Interviewer: The target is an Aha1 domain protein from Microbacteriaceae, and the binder is a 74-residue minibinder.
Target sequence: MEHQMGTIARSGGQSTITHTRVIKTTPEDLWDAITNPERAARWLGALSVDLVKGGHYELVFDASDPDSRVEGIVLSCTPPRQLVATWSAPEESASRVSVTLSPCDDGTLLELVHAGLQPPASDTGHAAGWHIHLDQLMAGVERNQWQDLWGSFDQVHDAYVLRYTSLQDQ
Starting binder sequence: MSELERAELRIFLEAVPEYRPILRRELDEARAEARRRGMSPLEANRLLHVTMMRVLRARRREIARRRREYLARR

Backbone model:
Amino acid sequence: MEHQMGTIARSGGQSTITHTRVIKTTPEDLWDAITNPERAARWLGALSVDLVKGGHYELVFDASDPDSRVEGIVLSCTPPRQLVATWSAPEESASRVSVTLSPCDDGTLLELVHAGLQPPASDTGHAAGWHIHLDQLMAGVERNQWQDLWGSFDQVHDAYVLRYTSLQDQ
Amino acid sequence: MSELERAELRIFLEAVPEYRPILRRELDEARAEARRRGMSPLEANRLLHVTMMRVLRARRREIARRRREYLARR
């Protein structure tokens, strides 16, 4: 758990979340798991994407709730290495997500960066959410298994709050 | 950190423990529902995810309400 925690950096009134994972598969397979709607639905949500620079995408986590819909524009797409897209969710300022895949000795190094997030209530929740989503991605890709990972969300979120939120850290 | 930013953090930190037992209860109920319906592991995980999102959205709206109240009193 803790060796896979992401980081939150705060600067200029904005937050940047970074998650880094080594996933035991190829960059091509991991790219497919992230960008193919049938696979993305298993670890993230219902994805509809025009996977080219300038393309639109939509990501729906809960079909019964329009407030669970995220949409955006693909800013950069270099298969199987990098995807950068805007992130527009209801009641949040627009932000940006990048995913970068690099081959390494033990598999593929995934770096997820979510930048431009504003105020603390948004950043620790997003950090914990990505933490669990990435655990799901790893479990699905490496073991073709699915687990009750969202049941641990309150514990994961508390860990990010404890590490990254302090009223005395001025 | 500005006074507004500190107040927003305080409001957030107060709401988190208030919603923890609510989240726990809702997730337990979702697990019981998944068992009753014989959901696959993937289906059950989706139900837990949606349940978590619903509770956290309610928390976010309460935080927003408290933020508006704070600003109205300044």
Structures and outcomes here are all computed predictions, judged at the binding interface, not measurements. Trial 1 is N45K + V50I + R61Q, all on the binder's helix 2. What do the old residues touch?

Designer: N45 hydrogen-bonds to target Q136, V50 rests against D62, and R61 forms salt bridges with D67 and E91. With the three edits together, the design is predicted to bind far more weakly than the start, which remains the current lead. The model no longer places these residues with confidence, so there are no new contacts to read. One likely factor is that Q61 has no charge to offer the two acids.

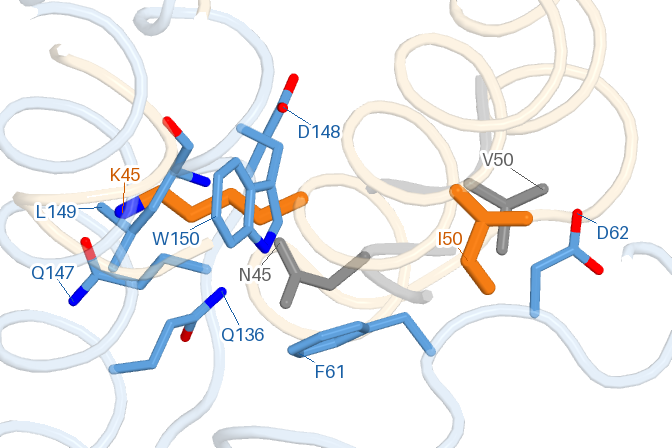
N45K and V50I laid onto the earlier pose, with the old side chains in gray, the new ones in orange and target residues including F61, D62, Q136 and W150 in blue. Here and below, any dashes link polar atoms that lie close in one sampled model; a bond that most other predictions lack is treated as absent in the text.

Interviewer: Trial 2 pairs L23E, on helix 1, with N45M. What is there beforehand?

Designer: L23 lies against F153 and D154 of the target, and N45 has its hydrogen bond to Q136. The edited design ranks far lower, and the lead stays put. Again the predicted placement is too uncertain to give contacts. E23 would bring a negative charge close to D154, so repulsion may contribute, but the pair can't be separated.

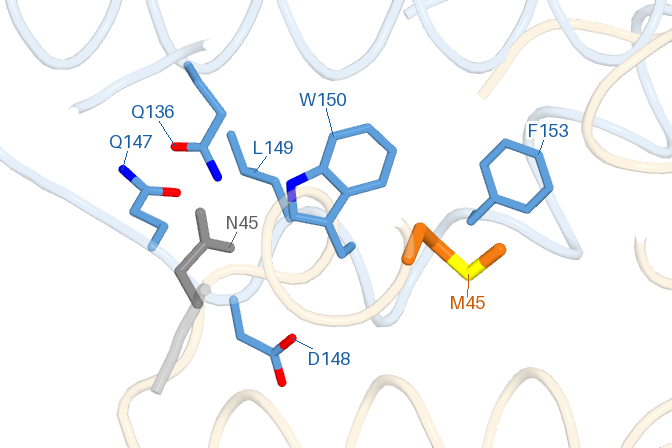
N45M laid onto the earlier pose, near target residues Q136, Q147, D148 and W150.

Interviewer: Next, trial 3: F12V + R57E, one edit on each helix.

Designer: F12 nestles against A121 and V161, while R57 makes a salt bridge with D65. Computed binding goes down sharply, and neither edit is kept. No reliable contacts emerge for V12 or E57. Reversing the charge opposite D65 is a plausible cause, and the smaller V12 may also fill less space.

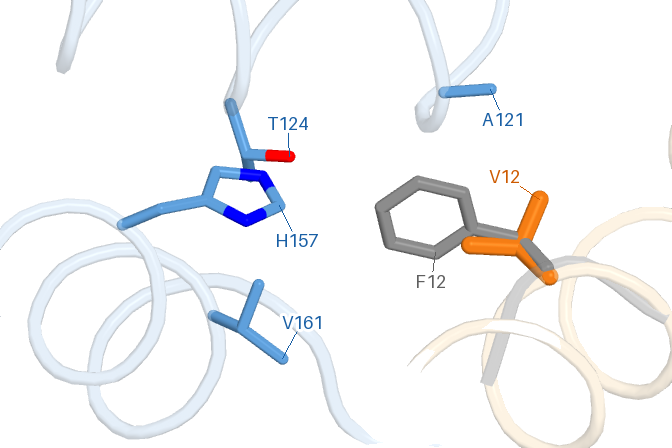
F12V laid onto the earlier pose, beside target residues A121, T124, H157 and V161.

Interviewer: Trial 4 changes three residues of helix 2: L42V + L48E + M52L.

Designer: L42 contacts R42 and W146 of the target, L48 covers D148 and W150, and M52 sits on W150 and F153. The modelled interaction gets much weaker, so the lead is unchanged. The new side chains have no dependable position. E48 would put a negative charge near D148 and a polar group against W150, which probably hurts, though the other two edits may share the blame.

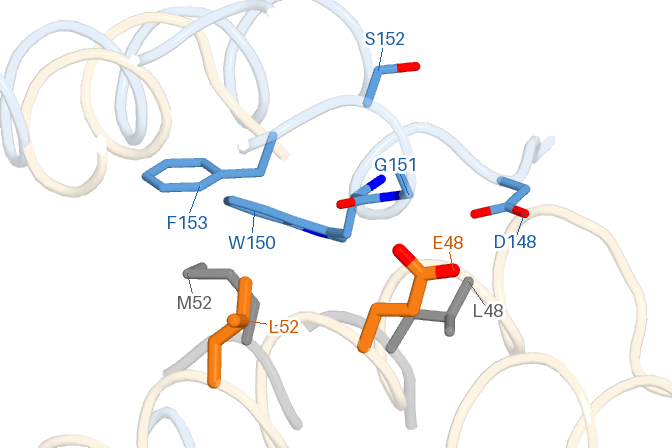
L48E and M52L laid onto the earlier pose, with target residues D148, W150 and F153.

Interviewer: In trial 5 the edits are L13Y, on helix 1, + H49V, on helix 2.

Designer: L13 lies on T165 and L167, and H49 is in contact with both F61 and W150. This version also ranks far below the current lead and is dropped. Y13 keeps both of its neighbors, but V49 reaches only W150. Elsewhere, L23 loses D154 and N45 loses its bond to Q136. The smaller, non-aromatic V49 may be the weak point.

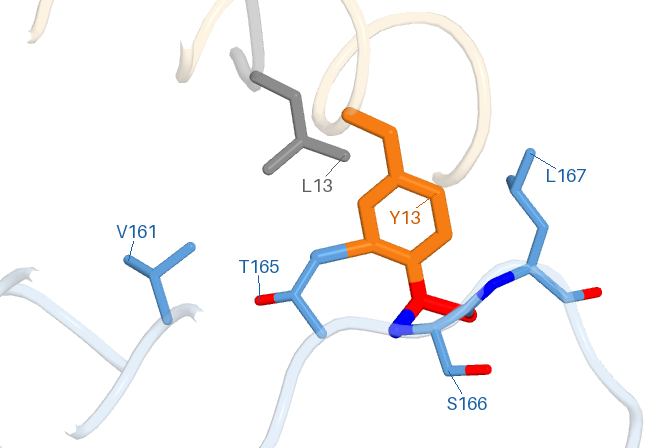
L13Y beside target residues V161, T165, S166 and L167.

Interviewer: Trial 6 is N45Q + H49Q. Those look like modest swaps.

Designer: They replace the residue bonded to Q136 and the one touching F61 and W150. Even so, the design is predicted to bind far more weakly, and the lead holds. Neither glutamine is confidently placed. Q45 is longer than asparagine, and Q49 lacks an aromatic ring; either change could matter.

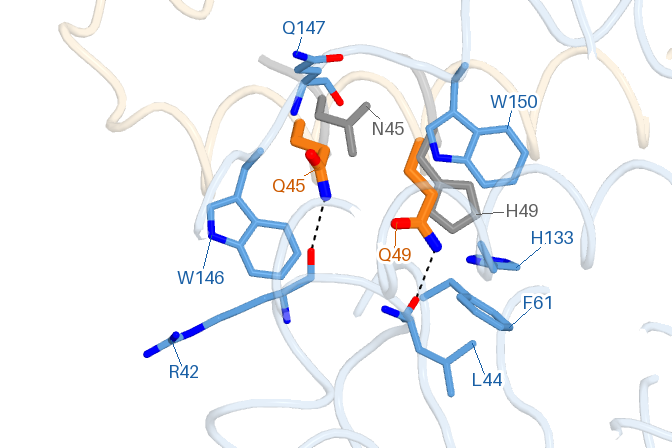
N45Q and H49Q near target residues F61, H133, W146 and W150.

Interviewer: Trial 7 returns to helix 1 with F12W + V16T.

Designer: F12 touches A121 and V161; V16 has only marginal contact with H157 and D158. Computed binding falls steeply, so both edits are discarded. W12 keeps A121 but loses V161, and T16 has no stable partner. H49 gains H133, while L9 loses P120. Tryptophan may simply be too large for the space phenylalanine fills.

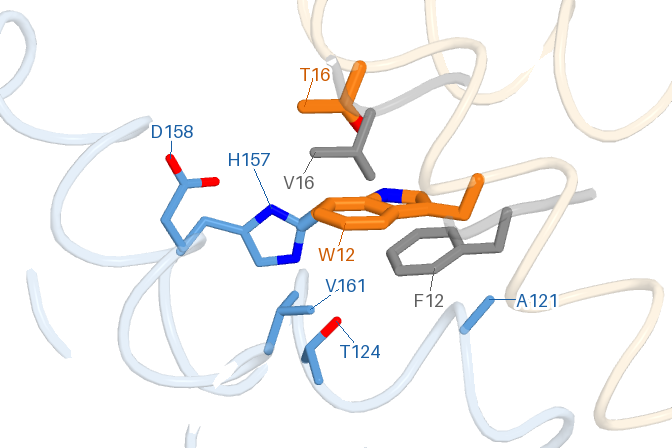
F12W and V16T beside target residues A121, T124, H157 and V161.

Interviewer: For trial 8, the edits are L9N, near the start of helix 1, + L56M, on helix 2.

Designer: L9 rests on P120 and L167, and L56 on F153. The pair is predicted to bind more tightly, so both edits carry forward in a new current lead. N9 hydrogen-bonds to the backbone of target S166, and M56 reaches H157 as well as F153. L13 also gains S166, and L27 gains G151. Methionine's longer, flexible chain may help it span two residues, but the trial doesn't show which edit matters more.

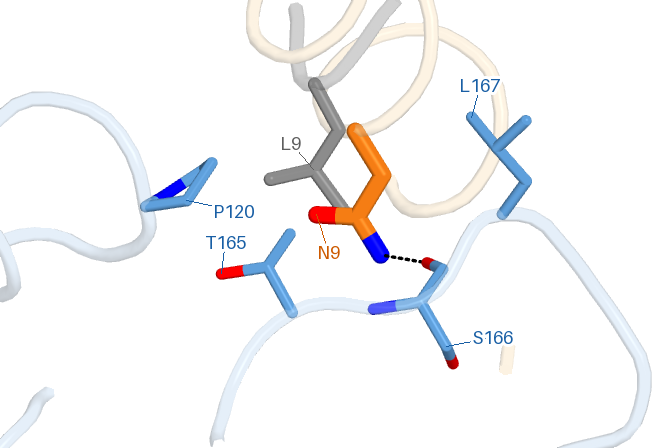
L9N beside target residues P120, T165, S166 and L167.

Interviewer: Trial 9 puts the leucine back, N9L, and adds V50A + R59L.

Designer: In the lead, N9 bonds to the S166 backbone, V50 touches D62, and R59 hydrogen-bonds to H157. The outcome is about level, so the lead stays as it is. L9 now contacts P120, Y164 and Q168, A50 still meets D62, and L59 has no lasting contact. R20 picks up a hydrogen bond to H157. Gains and losses may roughly cancel, with nonpolar contact at position 9 standing in for the polar bond.

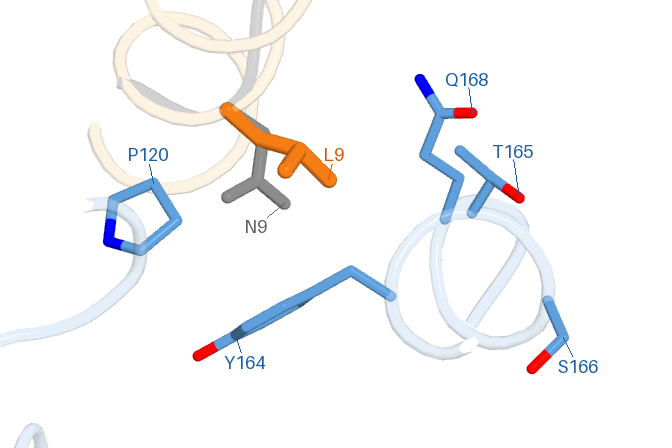
N9L beside target residues P120, Y164, S166 and Q168.

Interviewer: Trial 10 is F12R + L42F + R46L.

Designer: In this lead F12 touches P120, A121, V161 and T165. L42 lies on R42, and R46 hydrogen-bonds to the backbone of A41. The design ranks far lower, and none of the edits is kept. The whole pose shifts: R12 has no stable contact, F42 meets A41, and L46 meets F61. R61 also loses its salt bridge with D67. A charged arginine is a poor replacement for phenylalanine among mostly nonpolar neighbors, which may explain part of the drop.

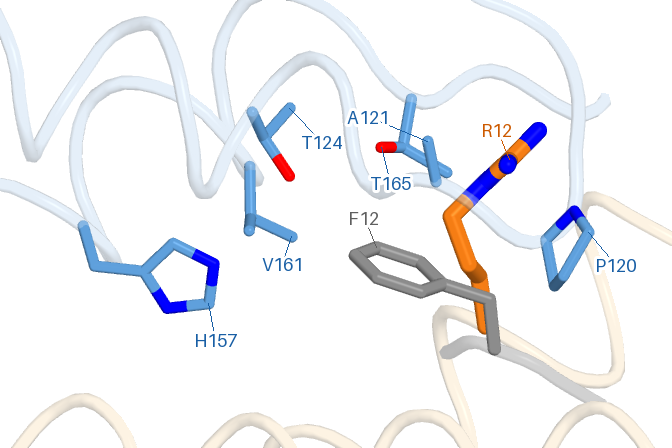
F12R beside target residues P120, A121, V161 and T165.

Interviewer: Trial 11 combines R6M + R20F on helix 1 with V50H on helix 2.

Designer: R6 only grazes L167, R20 contacts D158 and forms a salt bridge with it, and V50 touches D62. The modelled interaction weakens greatly, leaving the lead in place. No trustworthy contacts appear at the edited positions. F20 can't replace the positive charge facing D158, the likeliest loss among the three.

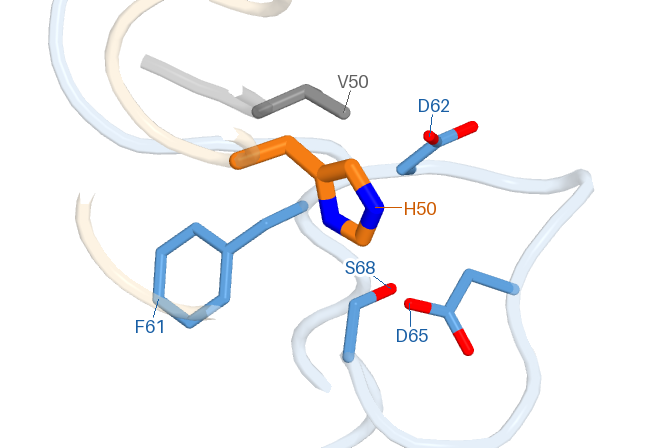
V50H beside target residues F61, D62, D65 and S68.

Interviewer: And trial 12, R10N + N45R + H49Y?

Designer: R10 has slight contact with L167, N45 bonds to Q136, and H49 sits with F61 and W150. Predicted binding is again far weaker, so the lead survives. The model can't settle the new side chains. Y49 keeps an aromatic ring, but it and R45 are both larger than what they replace, so crowding is possible.

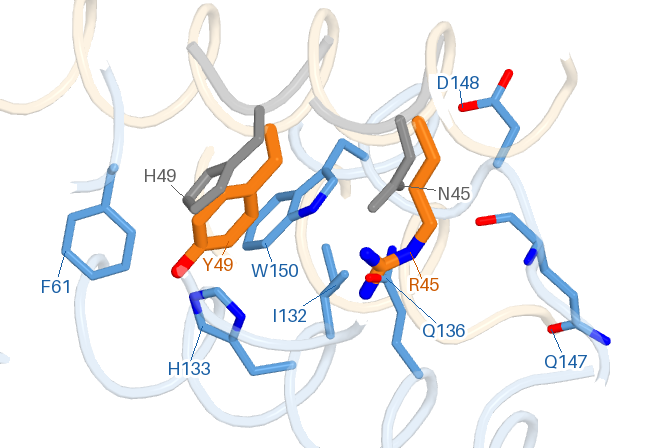
H49Y and N45R laid onto the earlier pose, near target residues F61, H133, Q136 and W150.

Interviewer: Trial 13 is L48V + M53Q, both on helix 2.

Designer: L48 covers D148 and W150; M53 touches F61 and S68. Together the edits rank far below the lead and are rejected. V48 has only faint contact with W150 and G151, while Q53 keeps F61. N9 loses its bond to S166, and F12 trades V161 and T165 for Y164. The shorter valine may leave W150 poorly covered.

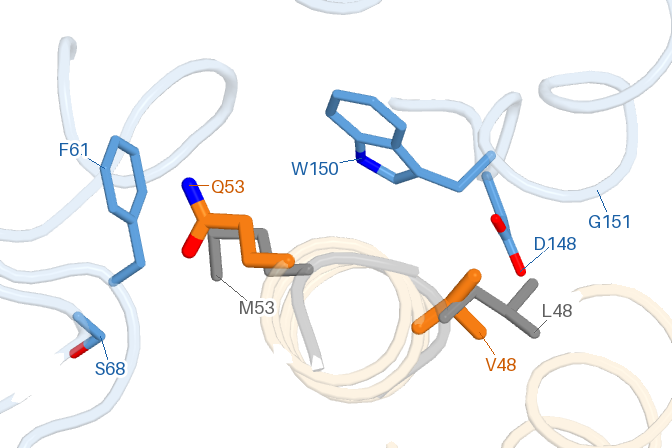
L48V and M53Q beside target residues F61, S68, D148 and W150.

Interviewer: Trial 14 has R31Q on helix 1, + P41I + M52A on helix 2.

Designer: R31 forms a salt bridge with D148, P41 just brushes W146, and M52 lies on W150 and F153. Computed binding goes up, and all three edits join the current lead. Q31 has little contact left, but I41 sits against W146 and Q147, and A52 still meets W150 and F153. N9 swaps the S166 backbone for hydrogen bonds to R10, Y164 and Q168. I41's added nonpolar contact may help, though no single edit can take the credit.

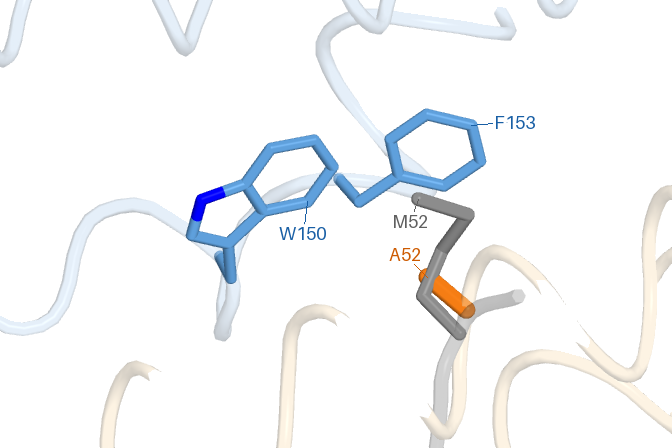
M52A beside target residues W150 and F153.

Interviewer: Trial 15 is E29K + M53Q, built on that lead.

Designer: Neither E29 nor M53 has a steady target contact there. The result is about the same, so neither edit is adopted. K29 still touches nothing, Q53 meets F61, and N45 gains a hydrogen bond to the backbone of Q147. The extra contacts bring no clear predicted gain, and the model doesn't explain why.

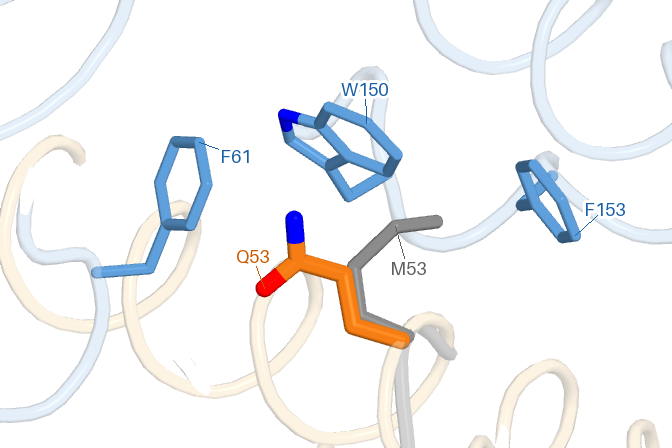
M53Q beside target residues F61, W150 and F153.

Interviewer: So which design finishes on top?

Designer: The lead from trial 14, which carries L9N + R31Q + P41I + M52A + L56M and is predicted to bind far more tightly than the start.
Final binder sequence: MSELERAENRIFLEAVPEYRPILRRELDEAQAEARRRGMSILEANRLLHVTAMRVMRARRREIARRRREYLARR

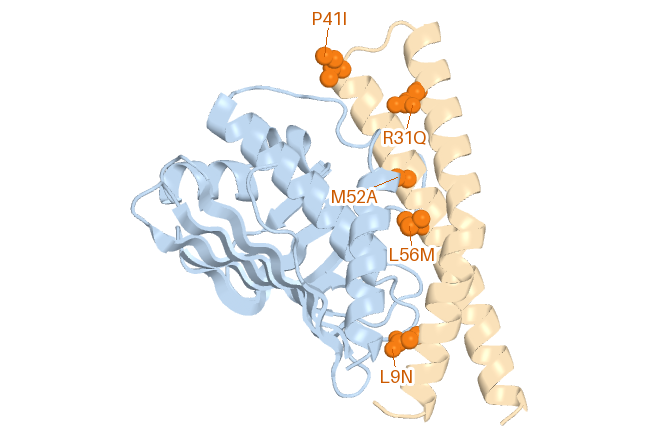
The whole final complex, with the target in pale blue, the binder in pale orange and the side chains that differ from the start as orange spheres.

Interviewer: What does this target want from a binder?

Designer: The predictions favor nonpolar side chains facing its nonpolar and aromatic patches. On helix 1, F12 meets T124 and Y164, and L23 meets F153 and D154. On helix 2, I41 covers W146, L48 covers W150, and M56 spans F153 and H157. Valine, tryptophan and arginine at 12 all appear in much weaker designs, as do glutamate and valine at 48.

They also favor positive charge opposite the target's acids: R20 and R24 near D154, R57 at D65, R60 at E92, and R61 at D67 and E91. Avoid negative charge there. Not every salt bridge is essential, since R31Q belongs to an improved set.

N45 and H49 look best left alone. Every replacement tried at either position comes with a large predicted drop, though always alongside other edits. Some positions look more forgiving: 9 accepts asparagine or leucine, 50 accepts alanine, and 52 accepts alanine. Q53 is neutral beside E29K, so L48V is the likelier culprit in trial 13. Because the edits came in groups, these are leads to test singly, and whether any design really binds is still unknown.